A tryptophan in a loop was the most distinctive residue of the site on this target, an ArsR family transcriptional regulator from Sulfobacillus. The designs made against it were 93-residue minibinders. All structures and binding outcomes described here were estimated by computation, and none was measured.

Target sequence: MTTEEVSILFKALSDQTRLRMVTLLSRREYCNCEFVSIFGISQPAISRHIARLKEARLIHERRPGQWIYYSLNPSTWDRLPSFSQILEDLGQHDAVILRTVDQAPGCPVPDHERH

Starting binder: DEVRRRETLELDNGEITINLYGKKEAELTINGRTFSSKHLDLNEDFYFLEFEFESAKTGEIEYLQLVIRKDASEDEIMAELVEAAEYILEQLQ

The predicted pose of the binder on its target:
């Protein structure tokens, strides 16, 4: 990775919410609605974070049905094995991540569409 | 369908008009461009309002999905639509 690419990456991850989002995505796919439930902010506010992660090429999306699922972009993260270790360490210590709710009452995501 | 609510906002980087047509449909007019919602029924309690647009930042088609309670007030829906329109305006820059 070039210095410029790494700089873009650090800018995208300089926010606690976005850093937690990619840490969660390292474990499985999530929908926008699930992030709304986890972080307690509005749906467009979550979409704004998603857009910043997509612009930095940190995440991908797929749409197998009505729902959009987000996942880590392997073309980026496979080039950053040391940073992936940071996400693993965060996942073991961050209180929000450790307490993550599998489903919120207001988020009717069908589990059978996940990878 | 009849317009139930209309809001117009003038922002530093553009003008937003929101038309809410009953609780199932909305139109966002952002700097003269109109983005119509797609209604997707989810279950007895929820539906999507979904907007499709091309991001000027990535050149890719983006989908903004708003999960709406069927018993939500028009004020609650309008608040979400205002934030959605502001977000789309940002992505068109």
């Amino acid at each position: 990775m070039t210095t410029e690419e790494v700089s873009i990456l650090f800018k995208a991850l300089s926010d606690q919410t976005r850093l937690r989002m990619v840490t969660l995505l390292s474990r499985r796919e999530y929908c926008n609605c699930e992030f709304v439930s986890i972080f307690g902010i509005s749906q467009p506010a979550i979409s704004r974070h998603i857009a910043r992660l997509k612009e930095a090429r940190l995440i991908h999306e797929r749409r197998p049905g009505q729902w959009i699922y987000y996942s880590l972009n392997p073309s980026t993260w496979d080039r950053l094995p040391s940073f992936s270790q940071i996400l693993e360490d965060l996942g073991q210590h961050d209180a929000v991540i450790l307490r993550t709710v599998d489903q919120a009452p207001g988020c009717p995501v069908p589990d059978h569409e996940r990878h | 369908d009849e317009v139930r609510r209309r809001e117009t906002l003038e922002l530093d980087n553009g003008e937003i008009t929101i038309n809410l047509y009953g609780k199932k449909e909305a139109e966002l007019t952002i700097n003269g461009r109109t983005f119509s919602s797609k209604h997707l029924d989810l279950n007895e309690d929820f539906y999507f309002l979904e907007f499709e647009f091309e991001s000027a930042k990535t050149g890719e088609i983006e989908y903004l999905q708003l999960v709406i309670r069927k018993d939500a007030s028009e004020d609650e829906i309008m608040a979400e639509l205002v934030e959605a329109a502001e977000y789309i305006l940002e992505q068109l820059q």

The binder met the target with several strands and a helix. From the strands, Leu42, Phe48 and Val67 gathered around that tryptophan, target Trp67, while binder Phe46 lay against target Gly106 and Pro108. The helix faced target Pro44, Ser47 and Arg48. Each mutant was made from the best design so far, called the baseline, and compared with it.

The first swap, E83Y, replaced a helix glutamate that hydrogen-bonded to target Ser42 and rested on Pro44. Carrying it, the binder was predicted to bind more weakly than the baseline, and the swap was dropped. The tyrosine still met Pro44 but made no hydrogen bond to Ser42, and binder Leu66 lost its contact with that proline. The ring may have been a poor substitute for a carboxylate beside the serine.

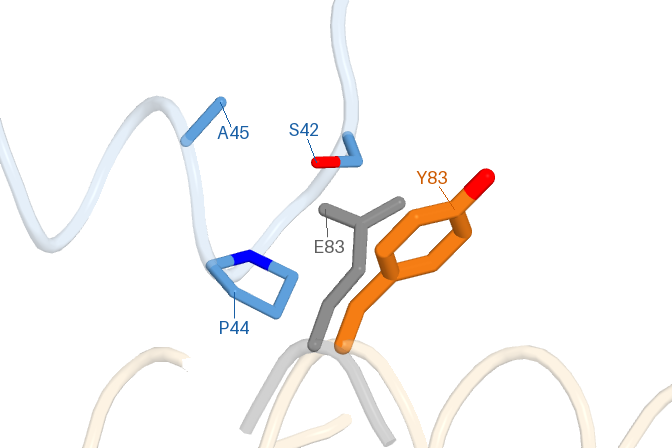
E83Y near target Ser42, Pro44 and Ala45, with the old side chain in gray, the new one in orange and target residues in blue. The close-ups each come from a single predicted structure, whose polar contacts are dashed; the text goes by what most predictions agree on, which may be fewer bonds.

Q65Y and E86Y came together. On a binder strand, Gln65 hydrogen-bonded to the backbone of target Gln66 and leaned on Ile68, while Glu86 on the binder helix only grazed target Arg48. The mutant underperformed the baseline by a wide margin in the predictions and was discarded. It could not be placed reliably on the target, so its contacts were unknown. Loss of the glutamine's hydrogen bond was a plausible cause, though neither swap was tried alone.

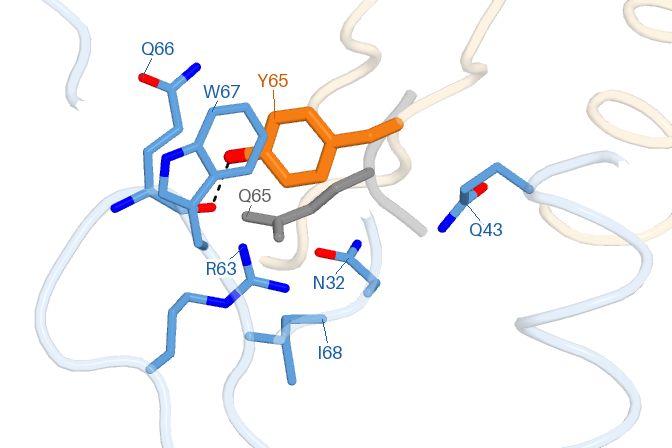
Q65Y with nearby target residues, including Arg63, Gln66, Trp67 and Ile68.

V67M changed a strand valine that sat against target Cys33 and Trp67 and made a backbone hydrogen bond to Gln43. When it was introduced, the modelled complex was tighter, and this mutant became the baseline. Methionine kept the hydrogen bond and the Cys33 contact, and met target Pro108 in place of Trp67. Its longer, flexible, nonpolar side chain probably spanned the space between cysteine and proline better, outweighing contacts lost by binder Phe46 and Phe48.

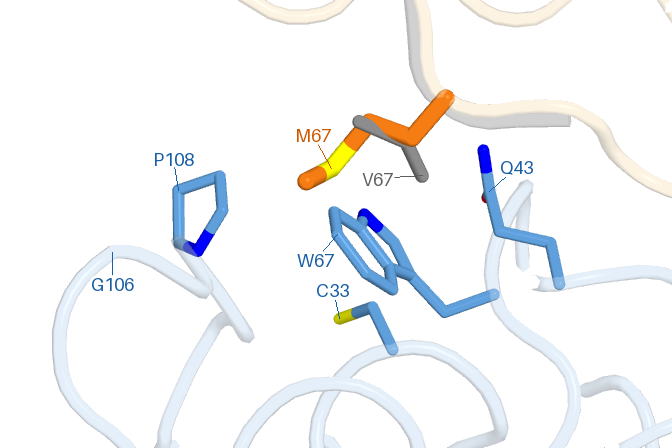
V67M among target Cys33, Gln43, Trp67, Gly106 and Pro108.

M67S replaced that methionine, and was paired with Q91M at a helix position just within reach of target Ala51 and Glu55. With both swaps, the design was expected to be a weaker binder than the baseline and was not kept. Binder Ser67 retained only the backbone hydrogen bond. Binder Met91 settled on target Ala51, while binder Tyr87 lost its contact there. The missing nonpolar contacts with target Cys33 and Pro108 were a likely cost, but Q91M could have contributed.

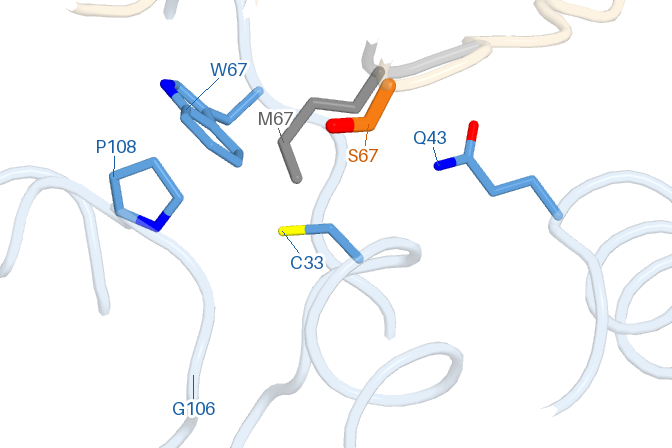
M67S among target Cys33, Gln43, Trp67, Gly106 and Pro108.

D41N removed the charge from a strand aspartate that brushed target Gln66. The binder bearing it was computed to perform much like the baseline, which stayed in place. The asparagine was just as peripheral, suggesting that charge mattered little here.

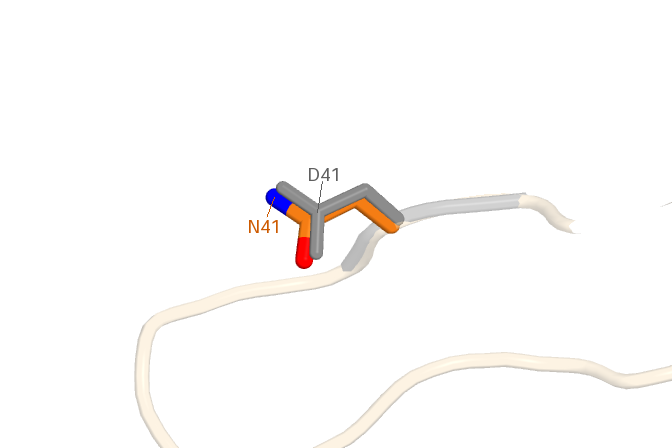
D41N, with no target residue close enough to be drawn.

E83M and A84Y changed adjacent helix residues, the glutamate bonded to target Ser42 and an alanine at the edge of target Pro44. With these introduced, the predicted complex was about as tight as before, and neither was carried forward. Both new side chains lay against Pro44, and the tyrosine also reached target Gln43. The Ser42 bond disappeared, as did contacts made by binder Tyr63 and Leu66, so the added packing may simply have balanced the losses.

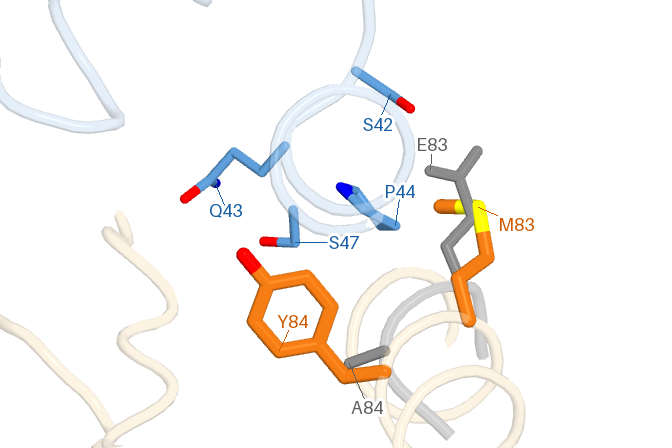
E83M and A84Y beside target Ser42, Gln43, Pro44 and Ser47.

M67G and E83K replaced the methionine spanning target Cys33 and Pro108 and the glutamate at target Ser42. Carrying the pair, the binder was predicted to be far weaker than the baseline, and both were dropped. The glycine had no lasting contact with the target, not even the backbone hydrogen bond, and the lysine touched only target Pro44. Glycine may have loosened the strand, and lysine brought positive charge into the neighbourhood of target Arg48, but their effects could not be separated.

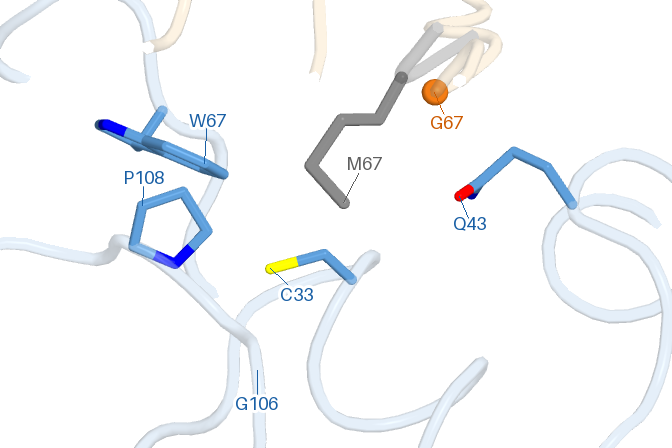
M67G among target Cys33, Gln43, Trp67, Gly106 and Pro108.

The next mutant combined F48N, K57D and Y63F. The binder's strand residues Phe48 and Tyr63 had rested on target Trp67 and Ile68 respectively, and its loop residue Lys57 on target Glu55. The mutant underperformed the baseline in the calculations and was set aside. The new asparagine and phenylalanine only skimmed the target, and the aspartate put a negative charge close to Glu55. Reduced aromatic packing and charge repulsion were both reasonable explanations.

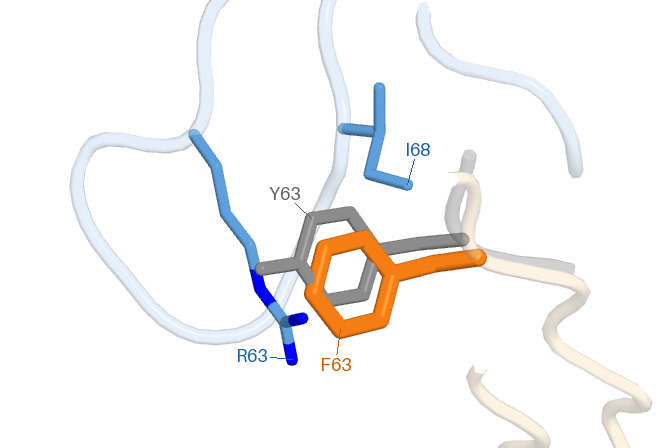
Y63F beside target Arg63 and Ile68.

E90T replaced a helix glutamate that formed a salt bridge with target Arg48. When it was introduced, the modelled binding was essentially no different, and the baseline stood. Threonine hardly reached the arginine, while binder Glu62 gained a salt bridge with target Lys54 and approached the like-charged target Glu61. Either the original bridge was worth little or the shifts elsewhere made up for it.

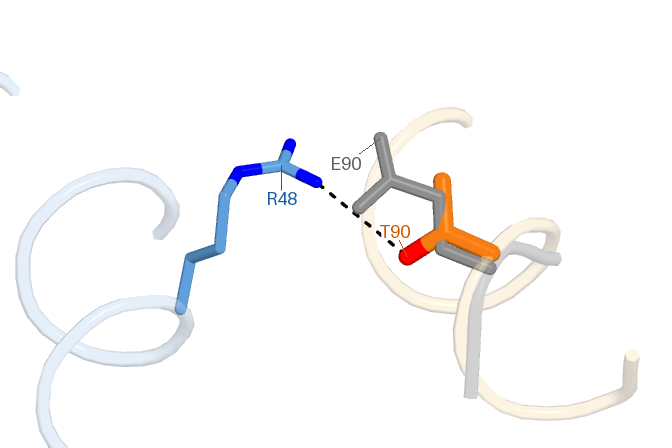
E90T beside target Arg48.

L40Y, N43D and A84G altered positions on the fringe of the interface. On one binder strand, Leu40 lightly touched target Arg63 and Gln66, and binder Asn43 grazed target Pro108. On the binder helix, Ala84 brushed target Pro44. Carrying all three, the design was predicted to be a stronger binder and became the baseline. The tyrosine now lay against Gln66 and the aspartate against Pro108, while the glycine stayed marginal. Binder Glu62 and Glu83 gained salt bridges with target Lys54 and Arg48 respectively, although binder Tyr87 lost its hydrogen bond to the backbone of target Ser47 and its contact with Ala51. Fuller coverage of the target's loops may have helped, but no single swap could be credited.

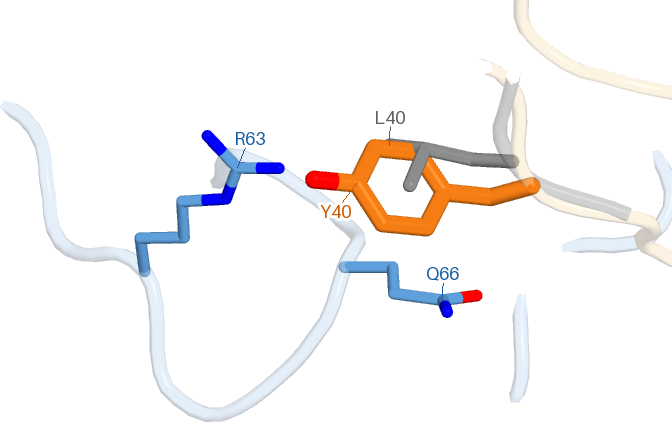
L40Y beside target Arg63 and Gln66.

E50I and E86Q neutralised two glutamates, one on a strand and paired with target Arg63, the other on the helix and scarcely touching target Arg48. The binder bearing them fell short of the baseline in predicted binding, so neither was retained. The isoleucine made only faint contact with target Arg63 and Gln66, the glutamine remained peripheral, and binder Asp43 came away from target Pro108. The lost salt bridge seemed the likelier cause, though it was not isolated.

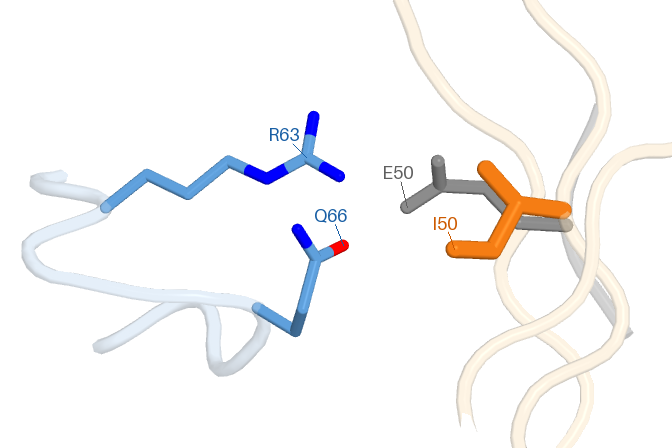
E50I beside target Arg63 and Gln66.

Q65L and E83V put nonpolar side chains at two polar positions. The glutamine had bonded to the backbone of target Gln66, and the glutamate had engaged target Ser42, Pro44 and Arg48. With these swaps, the computed complex was far weaker, and the baseline was unchanged. No dependable binding arrangement emerged. Neither new side chain could form hydrogen bonds, so the pair may have removed interactions that held the binder in register.

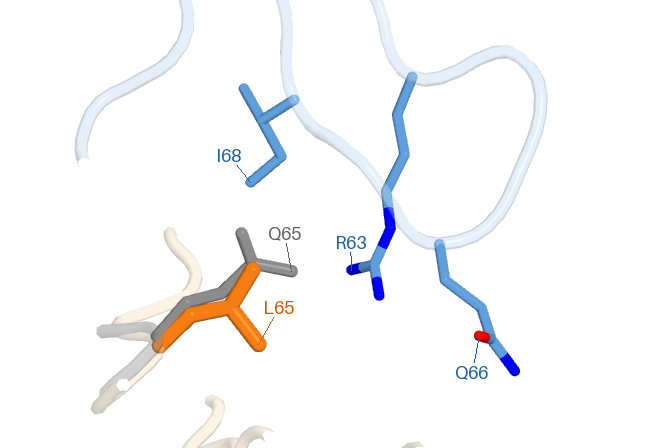
Q65L, laid onto the earlier design's pose, beside target Arg63, Gln66 and Ile68.

M67V restored the original valine where methionine had been touching target Cys33 and Pro108. Carrying it, the binder was expected to be weaker than the baseline, so methionine stayed. Valine kept Cys33 and the backbone bond to target Gln43 but did not reach Pro108. Together with the earlier swap in the opposite direction, this supported the idea that reaching the proline was useful.

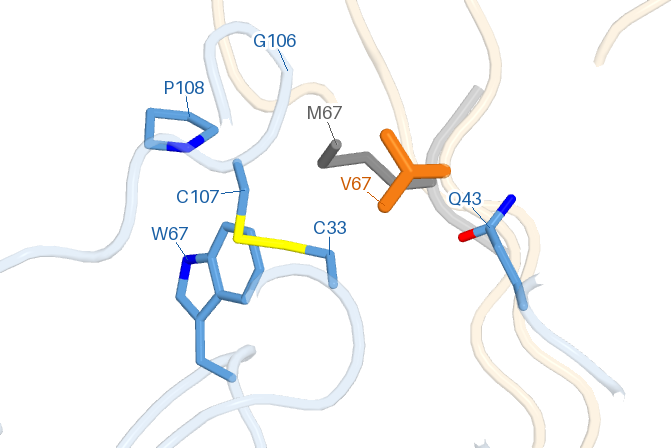
M67V among target Cys33, Gln43, Trp67, Gly106, Cys107 and Pro108.

E50D shortened the glutamate paired with target Arg63, and Y87D replaced the helix tyrosine lying across target Ser47 and Arg48. The binder bearing both greatly underperformed the baseline in the predictions and was discarded. Binder Asp50 kept the salt bridge, whereas Asp87 hardly met the target helix, and binder Asp43 lost target Pro108. This pointed to removal of the ring as the main cost, without excluding a part for E50D.

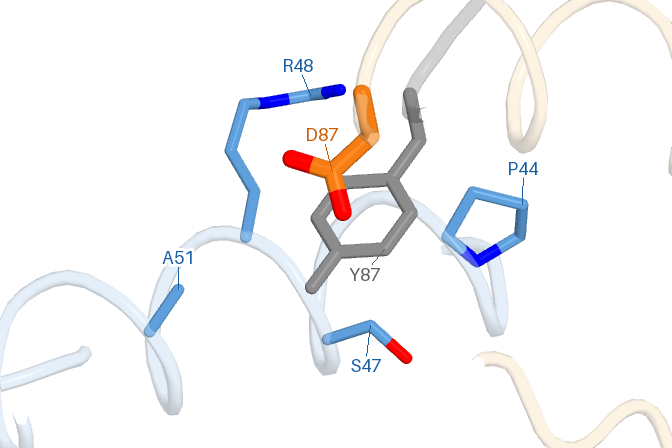
Y87D facing target Pro44, Ser47, Arg48 and Ala51.

T8S changed a strand threonine with no stable target contact, and Y87F took the hydroxyl off the tyrosine at target Ser47 and Arg48. When they were introduced, the modelled complex was tighter, and the mutant became the baseline. The phenylalanine kept both contacts and added target Ala51, while the serine stayed out of the interface. A wholly nonpolar ring probably suited the alanine's methyl group, although an indirect effect of T8S remained possible.

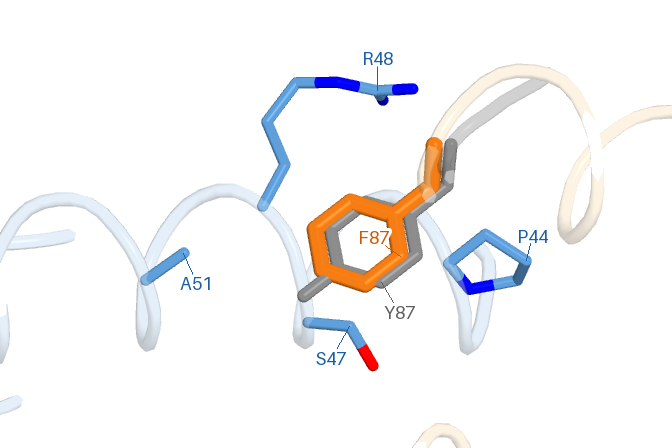
Y87F facing target Pro44, Ser47, Arg48 and Ala51.

D41N was tried again on this baseline, where the aspartate still only brushed target Gln66. Carrying it, the binder was predicted to bind about as well as before, and the swap was not adopted. The asparagine remained marginal, and a new hydrogen bond between binder Glu80 and target Gln43 brought no evident benefit.

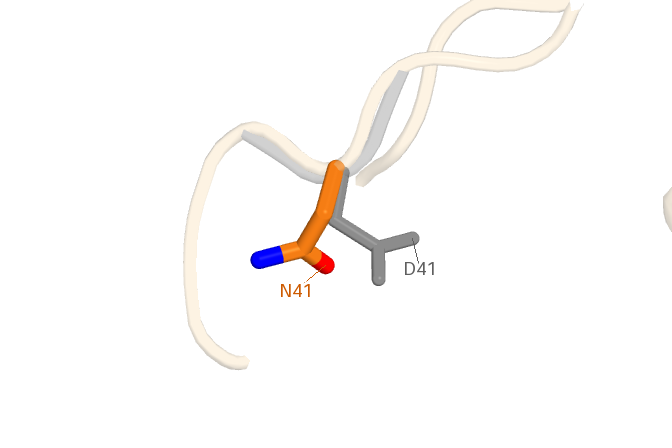
D41N, shown without target residues because none lay close enough.

The best design overall carried T8S, L40Y, N43D, V67M, A84G and Y87F. Its predicted binding was far better than that of the starting binder, and its interface was modelled with confidence.

Final binder: DEVRRRESLELDNGEITINLYGKKEAELTINGRTFSSKHYDLDEDFYFLEFEFESAKTGEIEYLQLMIRKDASEDEIMAELVEGAEFILEQLQ

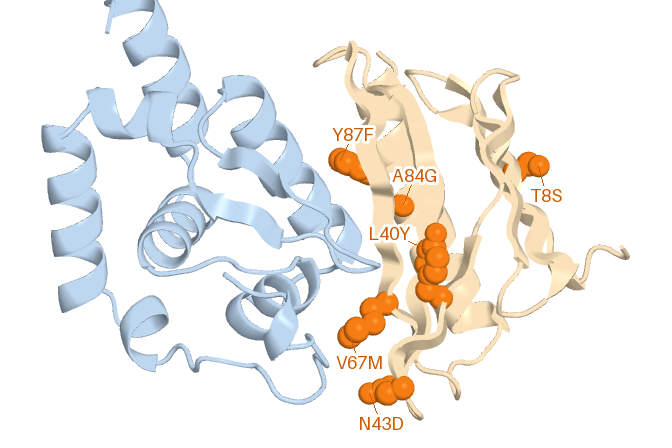
The whole final complex, with the target in pale blue, the binder in pale orange and side chains that differ from the start as orange spheres.

Against this target, the predictions favored a long nonpolar side chain at binder position 67, where methionine reached target Cys33 and Pro108 while its backbone bonded to Gln43. This was the only gain isolated by single swaps. They also favored an aromatic ring at binder position 87, apparently best as phenylalanine, across target Ser47, Arg48 and Ala51. The target's loops were covered mainly by large side chains, with binder Leu42 and Phe48 on target Trp67, binder Phe46 on target Gly106 and Pro108, and binder Tyr40 on target Gln66.

The polar contacts that seemed worth keeping were binder Gln65 to the backbone of target Gln66, binder Glu50 to target Arg63, and binder Glu83 to target Ser42, whereas binder positions 41 and 90 tolerated losing their charge. Largely on the evidence of combined swaps, the predictions disfavored small residues at binder position 67, removal of the rings at 48 and 87, hydrophobic replacements at 50 and 65, and an acidic side chain facing target Glu55.